Q: What surface does this minibinder cover on its target, the alginate biosynthesis regulatory protein from the Bacteroidota/Chlorobiota group?

The target sequence: MPMRCLVVDDEPLARERLRALLDEADEDVEVVAEAEGGKEAVSLIHDREPSVVFLDVQMPVLGGFDVVDLLPEPGQRPHIVFVTAYDEYAIQAFEARALDYLTKPVRLERLNKTLGRVQDALANDDAREQENLDDLRDSRQDQALKRLTVHVGHRLRVVPLEEVRWIEADEGFVFAHTEGGRYRTDFTLEELESRLPPTRFVRVHRSTIVNLDAAYELVPEPAGTATLRLQDGTEVKVARRRTDDVRSAIGG

The starting binder, 89 residues long: SDEEALRAIDEILEDAPDEMVEFLRKMQRVAKRLIGIEAYLEFLRQLEDSGKLDQAEALYRNGRTYEAFRLIIRELFAFLAEEEARRAQ

The two are predicted to dock like this:
């Protein structure tokens, strides 16, 4: 399946040169659109949903960094490759979390390296998306949970996920810890792990799931384990095999 | 004044998620250069009054961040086009 890319440069000759290089490249690339400026680029990104954007830095009115400022954060936007006549923008490109930064004139060998990086990044995106889709299909009856039902005496109370700080299995029951207290659920940790938003809830231990929004500090311990401190002062243990995953989930 | 506009913008964004606030502040920087901060405030008020700010927040909180930001961007570009027409008369 070809990479779907957008080429953005205010100079037609520069776009022609890059298209010619992309035609000669090792990777299979489809140029789904071209833009002459930043406003058109932002519109086409939203309309055509390209996987990668080759983006000139210096353009009138809206430059390349302005375009990036009008997009979501990485992981939720197309991959960005800046293309510019000057190398003085490399630090800015890194700070904008661009995938790569190419100086003009673009050489085929350098472009092939960049496209290899783009392909690797897209393969990682596809693997994560397929994993999420498979999880949804395995849960045939269910949408992802947006709220958690807990017991308060003989009553059921609906708790927004934002209020759930962490979840534990204890004495044969599963409890949700919230600002308002600790409440029993009818879910197993396995069910909750599969149905809670994985971008916000992570299983840190066989008996514990944590809301990442409540996490404060990850403290390494001897033997490869860790302690995760929550914003309310609670400390939970992170199993050795899960420490790298937790570190990645909190932005390490 | 610019200070009054900035305070009003802060009030509009008070309960919005942090990532949406960061996005709207980056948009603010771009918009300030193109149309000025008072026009950007007017844009945010129209976004709020039309219910589209709430719609974008709902999309974001449901993990549909790209759709949320696309909605806001579409509204900004419509506003910029109207502002250009207004200033041309």
């Amino acid at each position: 399946m070809p990479m779907r890319c957008l080429v953005v440069d205010d100079e037609p000759l520069a776009r022609e040169r890059l298209r010619a290089l992309l035609d000669e490249a090792d990777e299979d690339v489809e140029v789904v659109a071209e833009a002459e400026g930043g406003k058109e680029a932002v519109s086409l990104i939203h309309d055509r949903e390209p996987s990668v954007v080759f983006l000139d830095v210096q353009m009138p009115v809206l430059g390349g960094f302005d375009v990036v400022d009008l997009l979501p954060e990485p992981g939720q936007r197309p991959h960005i490759v800046f293309v510019t006549a000057y190398d003085e923008y490399a630090i800015q490109a890194f700070e904008a979390r661009a995938l790569d930064y190419l100086t003009k004139p673009v050489r085929l060998e350098r472009l092939n390296k960049t496209l290899g990086r783009v392909q690797d990044a897209l393969a990682n995106d596809d693997a994560r998306e397929q994993e999420n889709l498979d999880d949804l299909r395995d849960s045939r009856q269910d949408q992802a949970l947006k709220r958690l039902t807990v017991h308060v005496g003989h009553r059921l109370r609906v708790v927004p996920l934002e209020e759930v700080r962490w979840i534990e299995a204890d004495e044969g029951f599963v409890f949700a810890h919230t600002e308002g207290g600790r409440y029993r659920t009818d879910f197993t940790l396995e069910e909750l792990e599969s149905r809670l938003p994985p971008t916000r809830f992570v299983r840190v231990h066989r008996s514990t799931i944590v809301n990442l929004d409540a996490a404060y500090e990850l403290v390494p311990e001897p033997a490869g384990t860790a302690t995760l401190r929550l914003q309310d002062g609670t400390e939970v243990k992170v199993a050795r095999r899960r420490t790298d995953d937790v570190r990645s989930a909190i932005g390490g | 004044s610019d200070e009054e506009a900035l305070r009003a913008i802060d009030e509009i964004l008070e309960d919005a998620p942090d990532e949406m606030v960061e996005f709207l502040r980056k948009m603010q920087r771009v918009a300030k250069r193109l149309i000025g901060i008072e026009a950007y405030l007017e844009f945010l008020r129209q976004l709020e009054d039309s219910g589209k700010l709430d719609q974008a927040e709902a999309l974001y909180r449901n993990g549909r961040t790209y759709e949320a930001f696309r909605l806001i961007i579409r509204e900004l570009f419509a506003f910029l086009a109207e502002e250009e027409a207004r200033r041309a008369q």

A: It covers a hydrophobic patch formed by the target's Val42, Leu70, Leu71 and Pro72, bordered by His46 and the acidic Glu49, Asp66, Asp69 and Glu73. The binder meets it with helices 2 and 5. All structures and outcomes here are computed predictions, so real binding may differ.

Q: What happens in the first trial, which changes the binder's phenylalanine 23 to leucine?

A: The design ranks far worse. Phe23, in helix 2, rests against the target's Leu70 and Leu71, while the leucine variant has no reliably predicted placement. Leucine is also hydrophobic, so the ring's size or shape probably matters. The starting design stays as the baseline, the best so far.

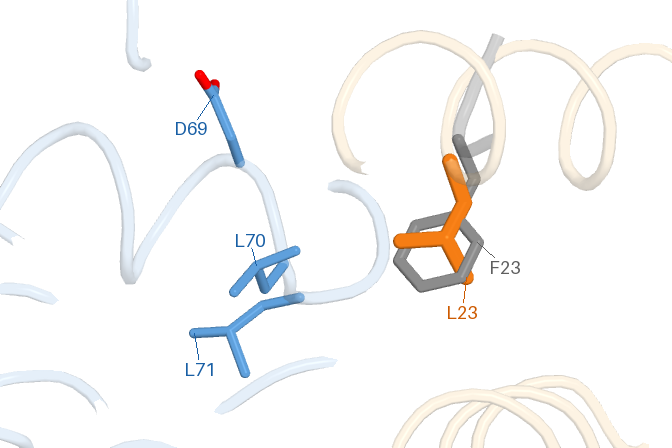
Phenylalanine 23 to leucine near target Leu70 and Leu71, with the old side chain gray, the new one orange and target residues blue. These views use one predicted model apiece and draw its polar contacts as dashes; some don't hold up in repeat predictions, and the text doesn't count them.

Q: And phenylalanine 77 to arginine, in helix 5?

A: Predicted affinity falls sharply. The ring lies against the target's Lys39 and Val42, and with arginine no dependable pose emerges. A positive charge is plausibly unwelcome beside a lysine and a valine.

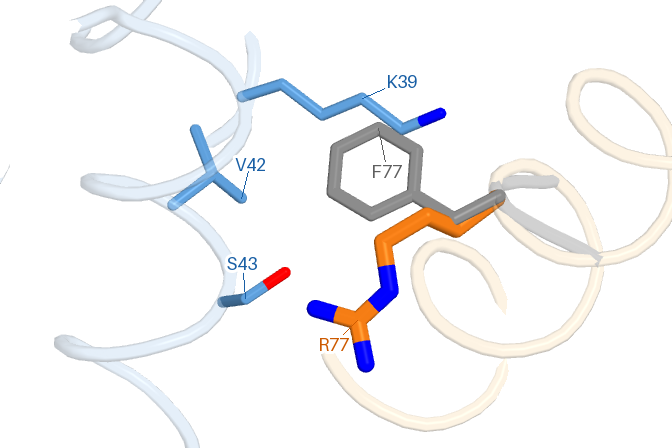
Phenylalanine 77 to arginine, with target Lys39, Val42 and Ser43.

Q: How does phenylalanine 69 to arginine fare?

A: It ranks worse. Phe69, also in helix 5, touches the target's Pro72, a pairing that suits aromatic rings. The variant's placement is uncertain, so losing that pairing is only a likely cause.

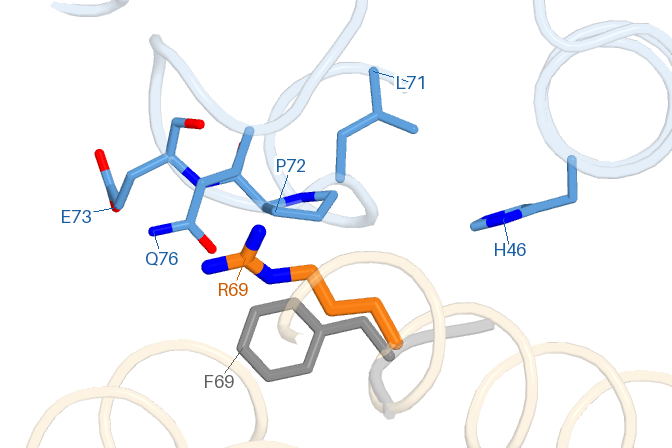
Phenylalanine 69 to arginine, with target His46, Pro72 and Glu73.

Q: What about valine 30 to phenylalanine?

A: The predicted effect is strongly negative. Val30 in helix 2 sits against the target's Asp66, and the variant cannot be positioned with confidence. There may be too little room for a ring.

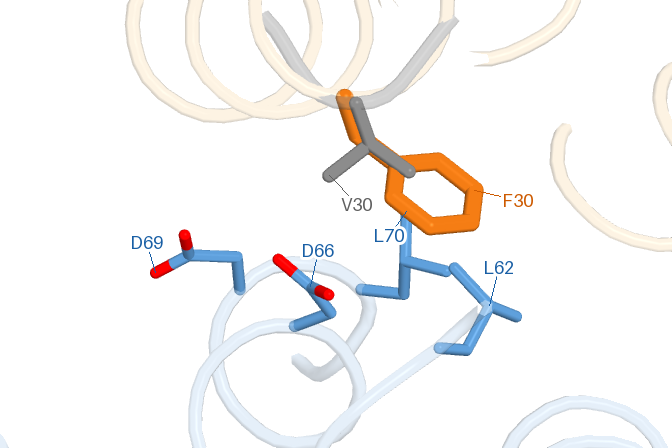
Valine 30 to phenylalanine, with target Leu62, Asp66 and Leu70.

Q: What does arginine 61 to lysine do?

A: The ranking is essentially unchanged, and the baseline keeps arginine. Arg61 in helix 4 has no consistent target contact in this design. Lysine forms a salt bridge with the target's Glu193 but also approaches its Arg242, so attraction and repulsion may cancel.

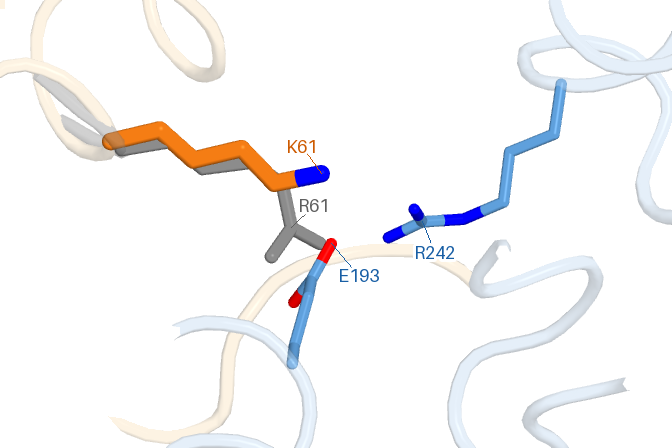
Arginine 61 to lysine, with target Glu193 and Arg242.

Q: Back in helix 2, what about lysine 26 to threonine?

A: That ranks far worse. Lys26 lies along the target's Asp69 and forms a salt bridge with its Glu73. No trustworthy pose is predicted with threonine, which is short and neutral and presumably cannot serve this acidic edge.

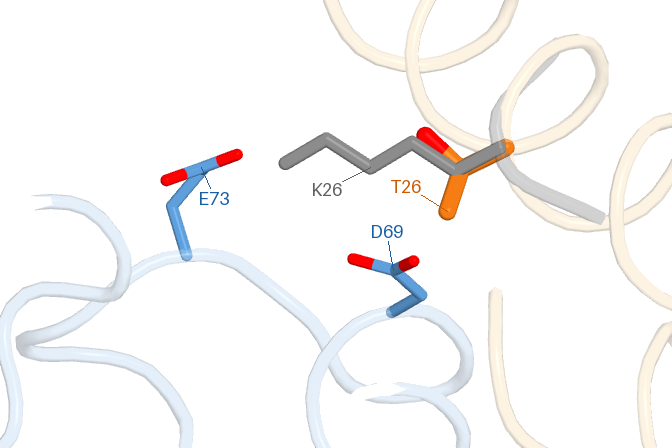
Lysine 26 to threonine, with target Asp69 and Glu73.

Q: And glutamate 22 to arginine, one helical turn away?

A: Predicted affinity rises, making this the new baseline. Glu22 has no stable partner, whereas Arg22 leans on the target's Glu73 and forms a salt bridge with it. The binder's Lys26 loses its own bridge to that residue, and its Glu19 now sits near the same negative charge. Replacing an acid with a base here seems to outweigh both costs.

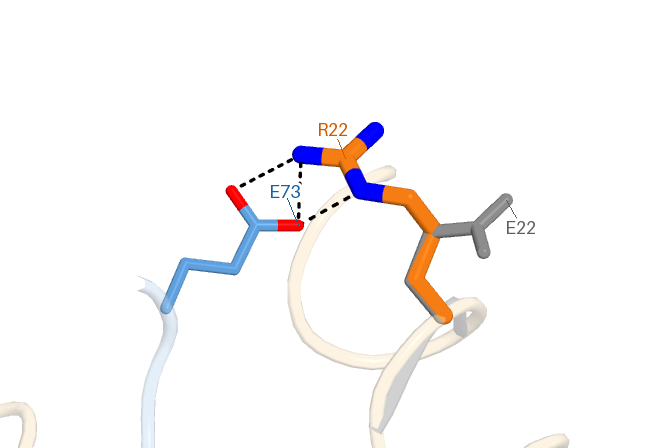
Glutamate 22 to arginine, with target Glu73.

Q: With Arg22 carried forward, how does phenylalanine 77 to leucine compare?

A: It ranks worse. In this baseline the ring contacts the target's Lys39, Val42 and Leu62. Leucine meets target Ser43 instead, and the binder shifts. Together with the arginine result, this suggests that the site prefers a large nonpolar ring.

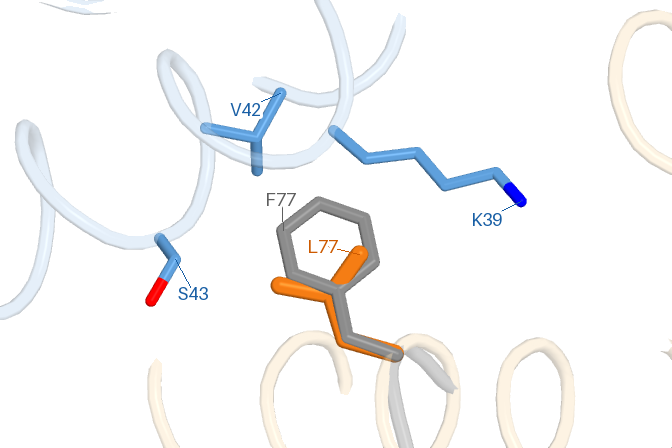
Phenylalanine 77 to leucine, with target Lys39, Val42 and Ser43.

Q: What comes of phenylalanine 69 to aspartate?

A: The predicted effect is negative. Aspartate only grazes the target's His46 and Pro72, giving up the ring's packing against the proline. A salt bridge from binder Arg74 to target Asp47 also disappears. Neither charge appears to suit position 69.

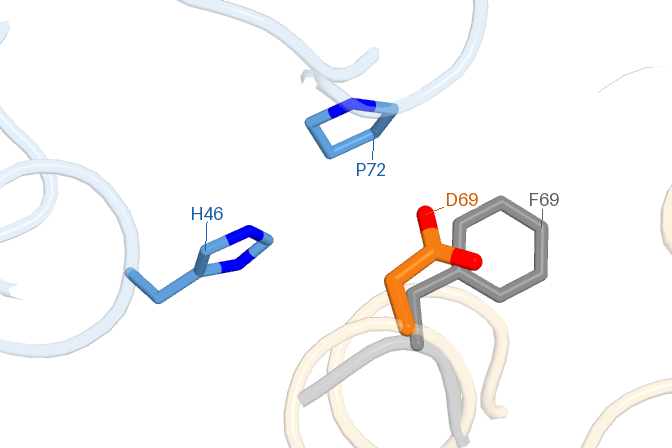
Phenylalanine 69 to aspartate, with target His46 and Pro72.

Q: And its neighbor, arginine 70 to leucine?

A: Predicted affinity falls steeply. Arg70 lies against the target's His46, hydrogen-bonds to that residue's backbone and forms a salt bridge with target Asp47. Leucine's side chain can make neither polar interaction, which may be why no convincing pose results.

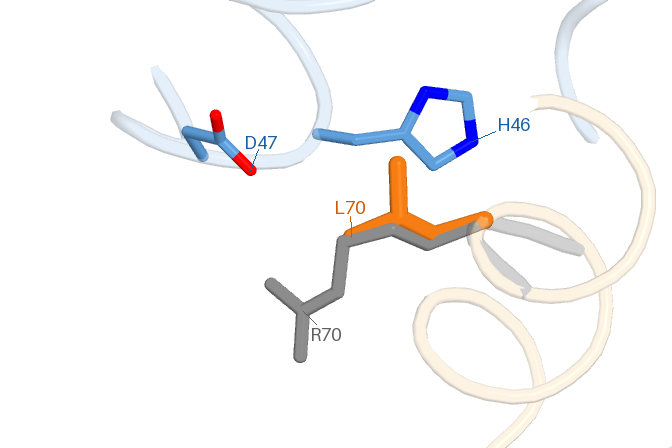
Arginine 70 to leucine, with target His46 and Asp47.

Q: What about phenylalanine 69 to tryptophan?

A: This ranks far better and becomes the baseline. Where phenylalanine touches only the target's Pro72, tryptophan also reaches its Val42, Ile45, His46 and Leu71, and hydrogen-bonds to the backbone of its Leu70. The larger ring, with its NH donor, seems to fill the patch more completely. The pose adjusts, bringing binder Leu34 onto target Leu62 while binder Ile73 leaves target Leu70.

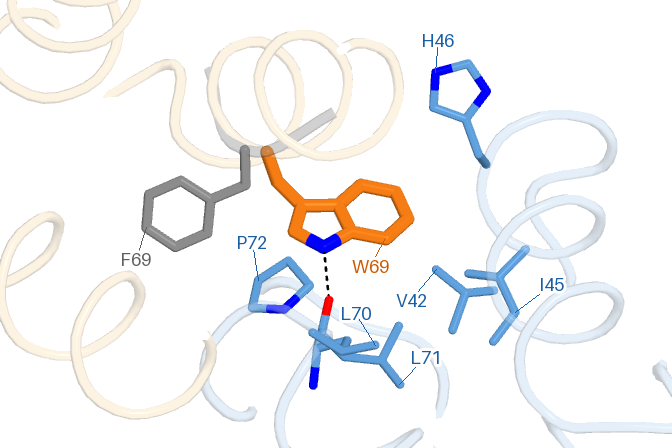
Phenylalanine 69 to tryptophan, with target Val42, Ile45, His46, Leu70, Leu71 and Pro72.

Q: With Arg22 and Trp69 in the binder, what does phenylalanine 23 to arginine do?

A: It has a large negative predicted effect. Arginine hydrogen-bonds to the target backbone at Asp69 and Leu71, touches its Pro72 and pairs with its Glu73. However, the ring's packing against target Leu70 and Leu71 is gone, the binder moves, and its Arg22 loses the salt bridge. The new polar contacts apparently cannot repay those losses.

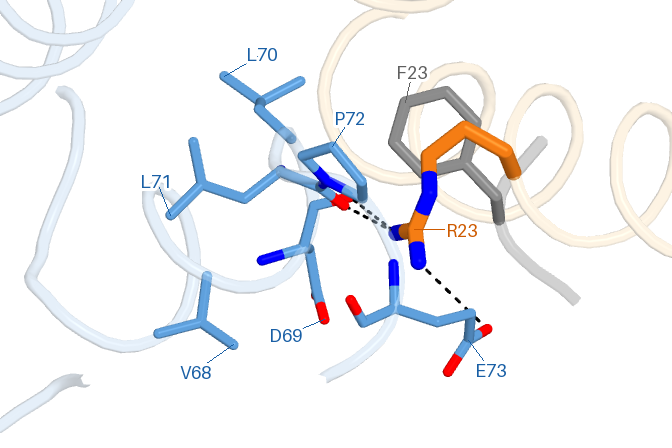
Phenylalanine 23 to arginine, with target Asp69, Leu70, Leu71, Pro72 and Glu73.

Q: How about arginine 70 to asparagine?

A: The predicted effect is positive, and the change joins the baseline. Arginine's backbone hydrogen bonds with target His46 go, as does its salt bridge, here with target Glu49. Asparagine still sits against His46 and makes its own hydrogen bond to it. Binder Tyr66 also settles against that histidine, and binder Ile73 regains target Leu70. Given the leucine result, hydrogen bonding probably matters more here than charge.

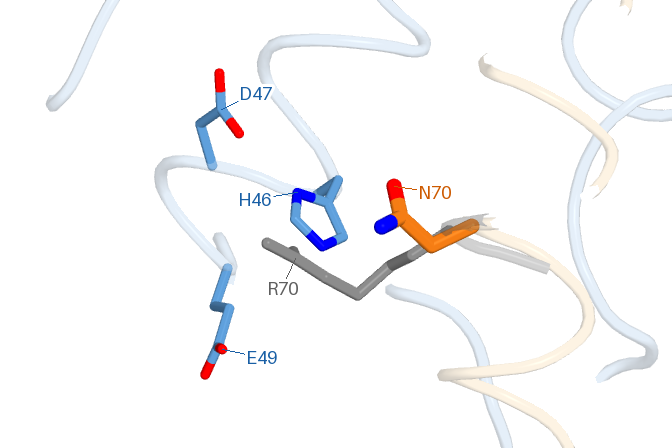
Arginine 70 to asparagine, with target His46, Asp47 and Glu49.

Q: And arginine 33 to glutamine?

A: The design ranks worse. Arg33 in helix 2 hydrogen-bonds to the backbone of target Val61 and forms a salt bridge with target Asp66. The shorter, neutral glutamine hardly reaches that aspartate. Binder Arg29 takes over the bridge, but this seems insufficient.

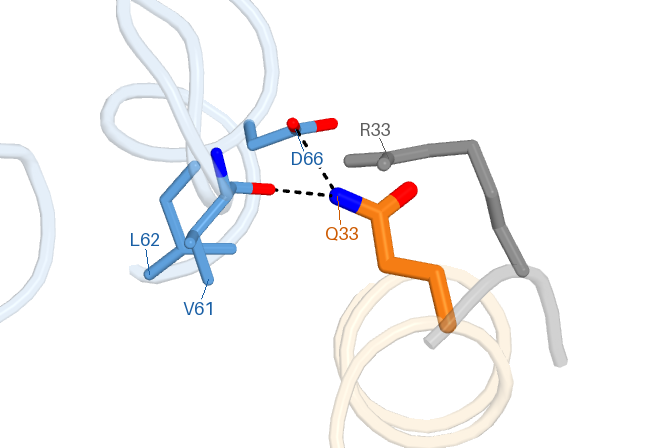
Arginine 33 to glutamine, with target Val61, Leu62 and Asp66.

Q: Which design ranks best overall?

A: The one combining glutamate 22 to arginine, phenylalanine 69 to tryptophan and arginine 70 to asparagine. It ranks far better than the start, and its interface is predicted with confidence.

Its sequence: SDEEALRAIDEILEDAPDEMVRFLRKMQRVAKRLIGIEAYLEFLRQLEDSGKLDQAEALYRNGRTYEAWNLIIRELFAFLAEEEARRAQ

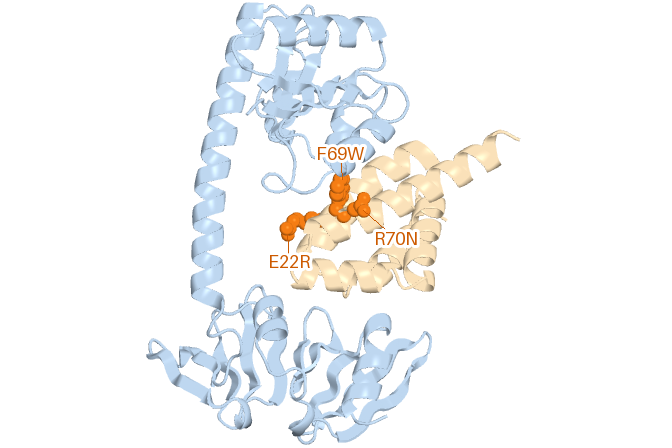
The final complex, with the target pale blue, the binder pale orange and side chains that differ from the start as orange spheres.

Q: So what does this target want from a binder?

A: The predictions favor aromatic rings over the hydrophobic patch: phenylalanine at binder positions 23 and 77, and tryptophan at 69, where it adds a hydrogen bond to the target backbone. Along the acidic edge they favor long, positive side chains, namely the binder's Arg22, Lys26 and Arg33. Position 70 appears to need a hydrogen-bonding partner for target His46, with asparagine the best of those tried.

They disfavor leucine or arginine at binder positions 23 and 77, either charge at 69, a bulky ring in place of Val30, leucine at 70, and shorter, neutral side chains at 26 and 33. An added salt bridge is no guarantee of higher predicted affinity, especially when it sits near a like charge or replaces hydrophobic packing.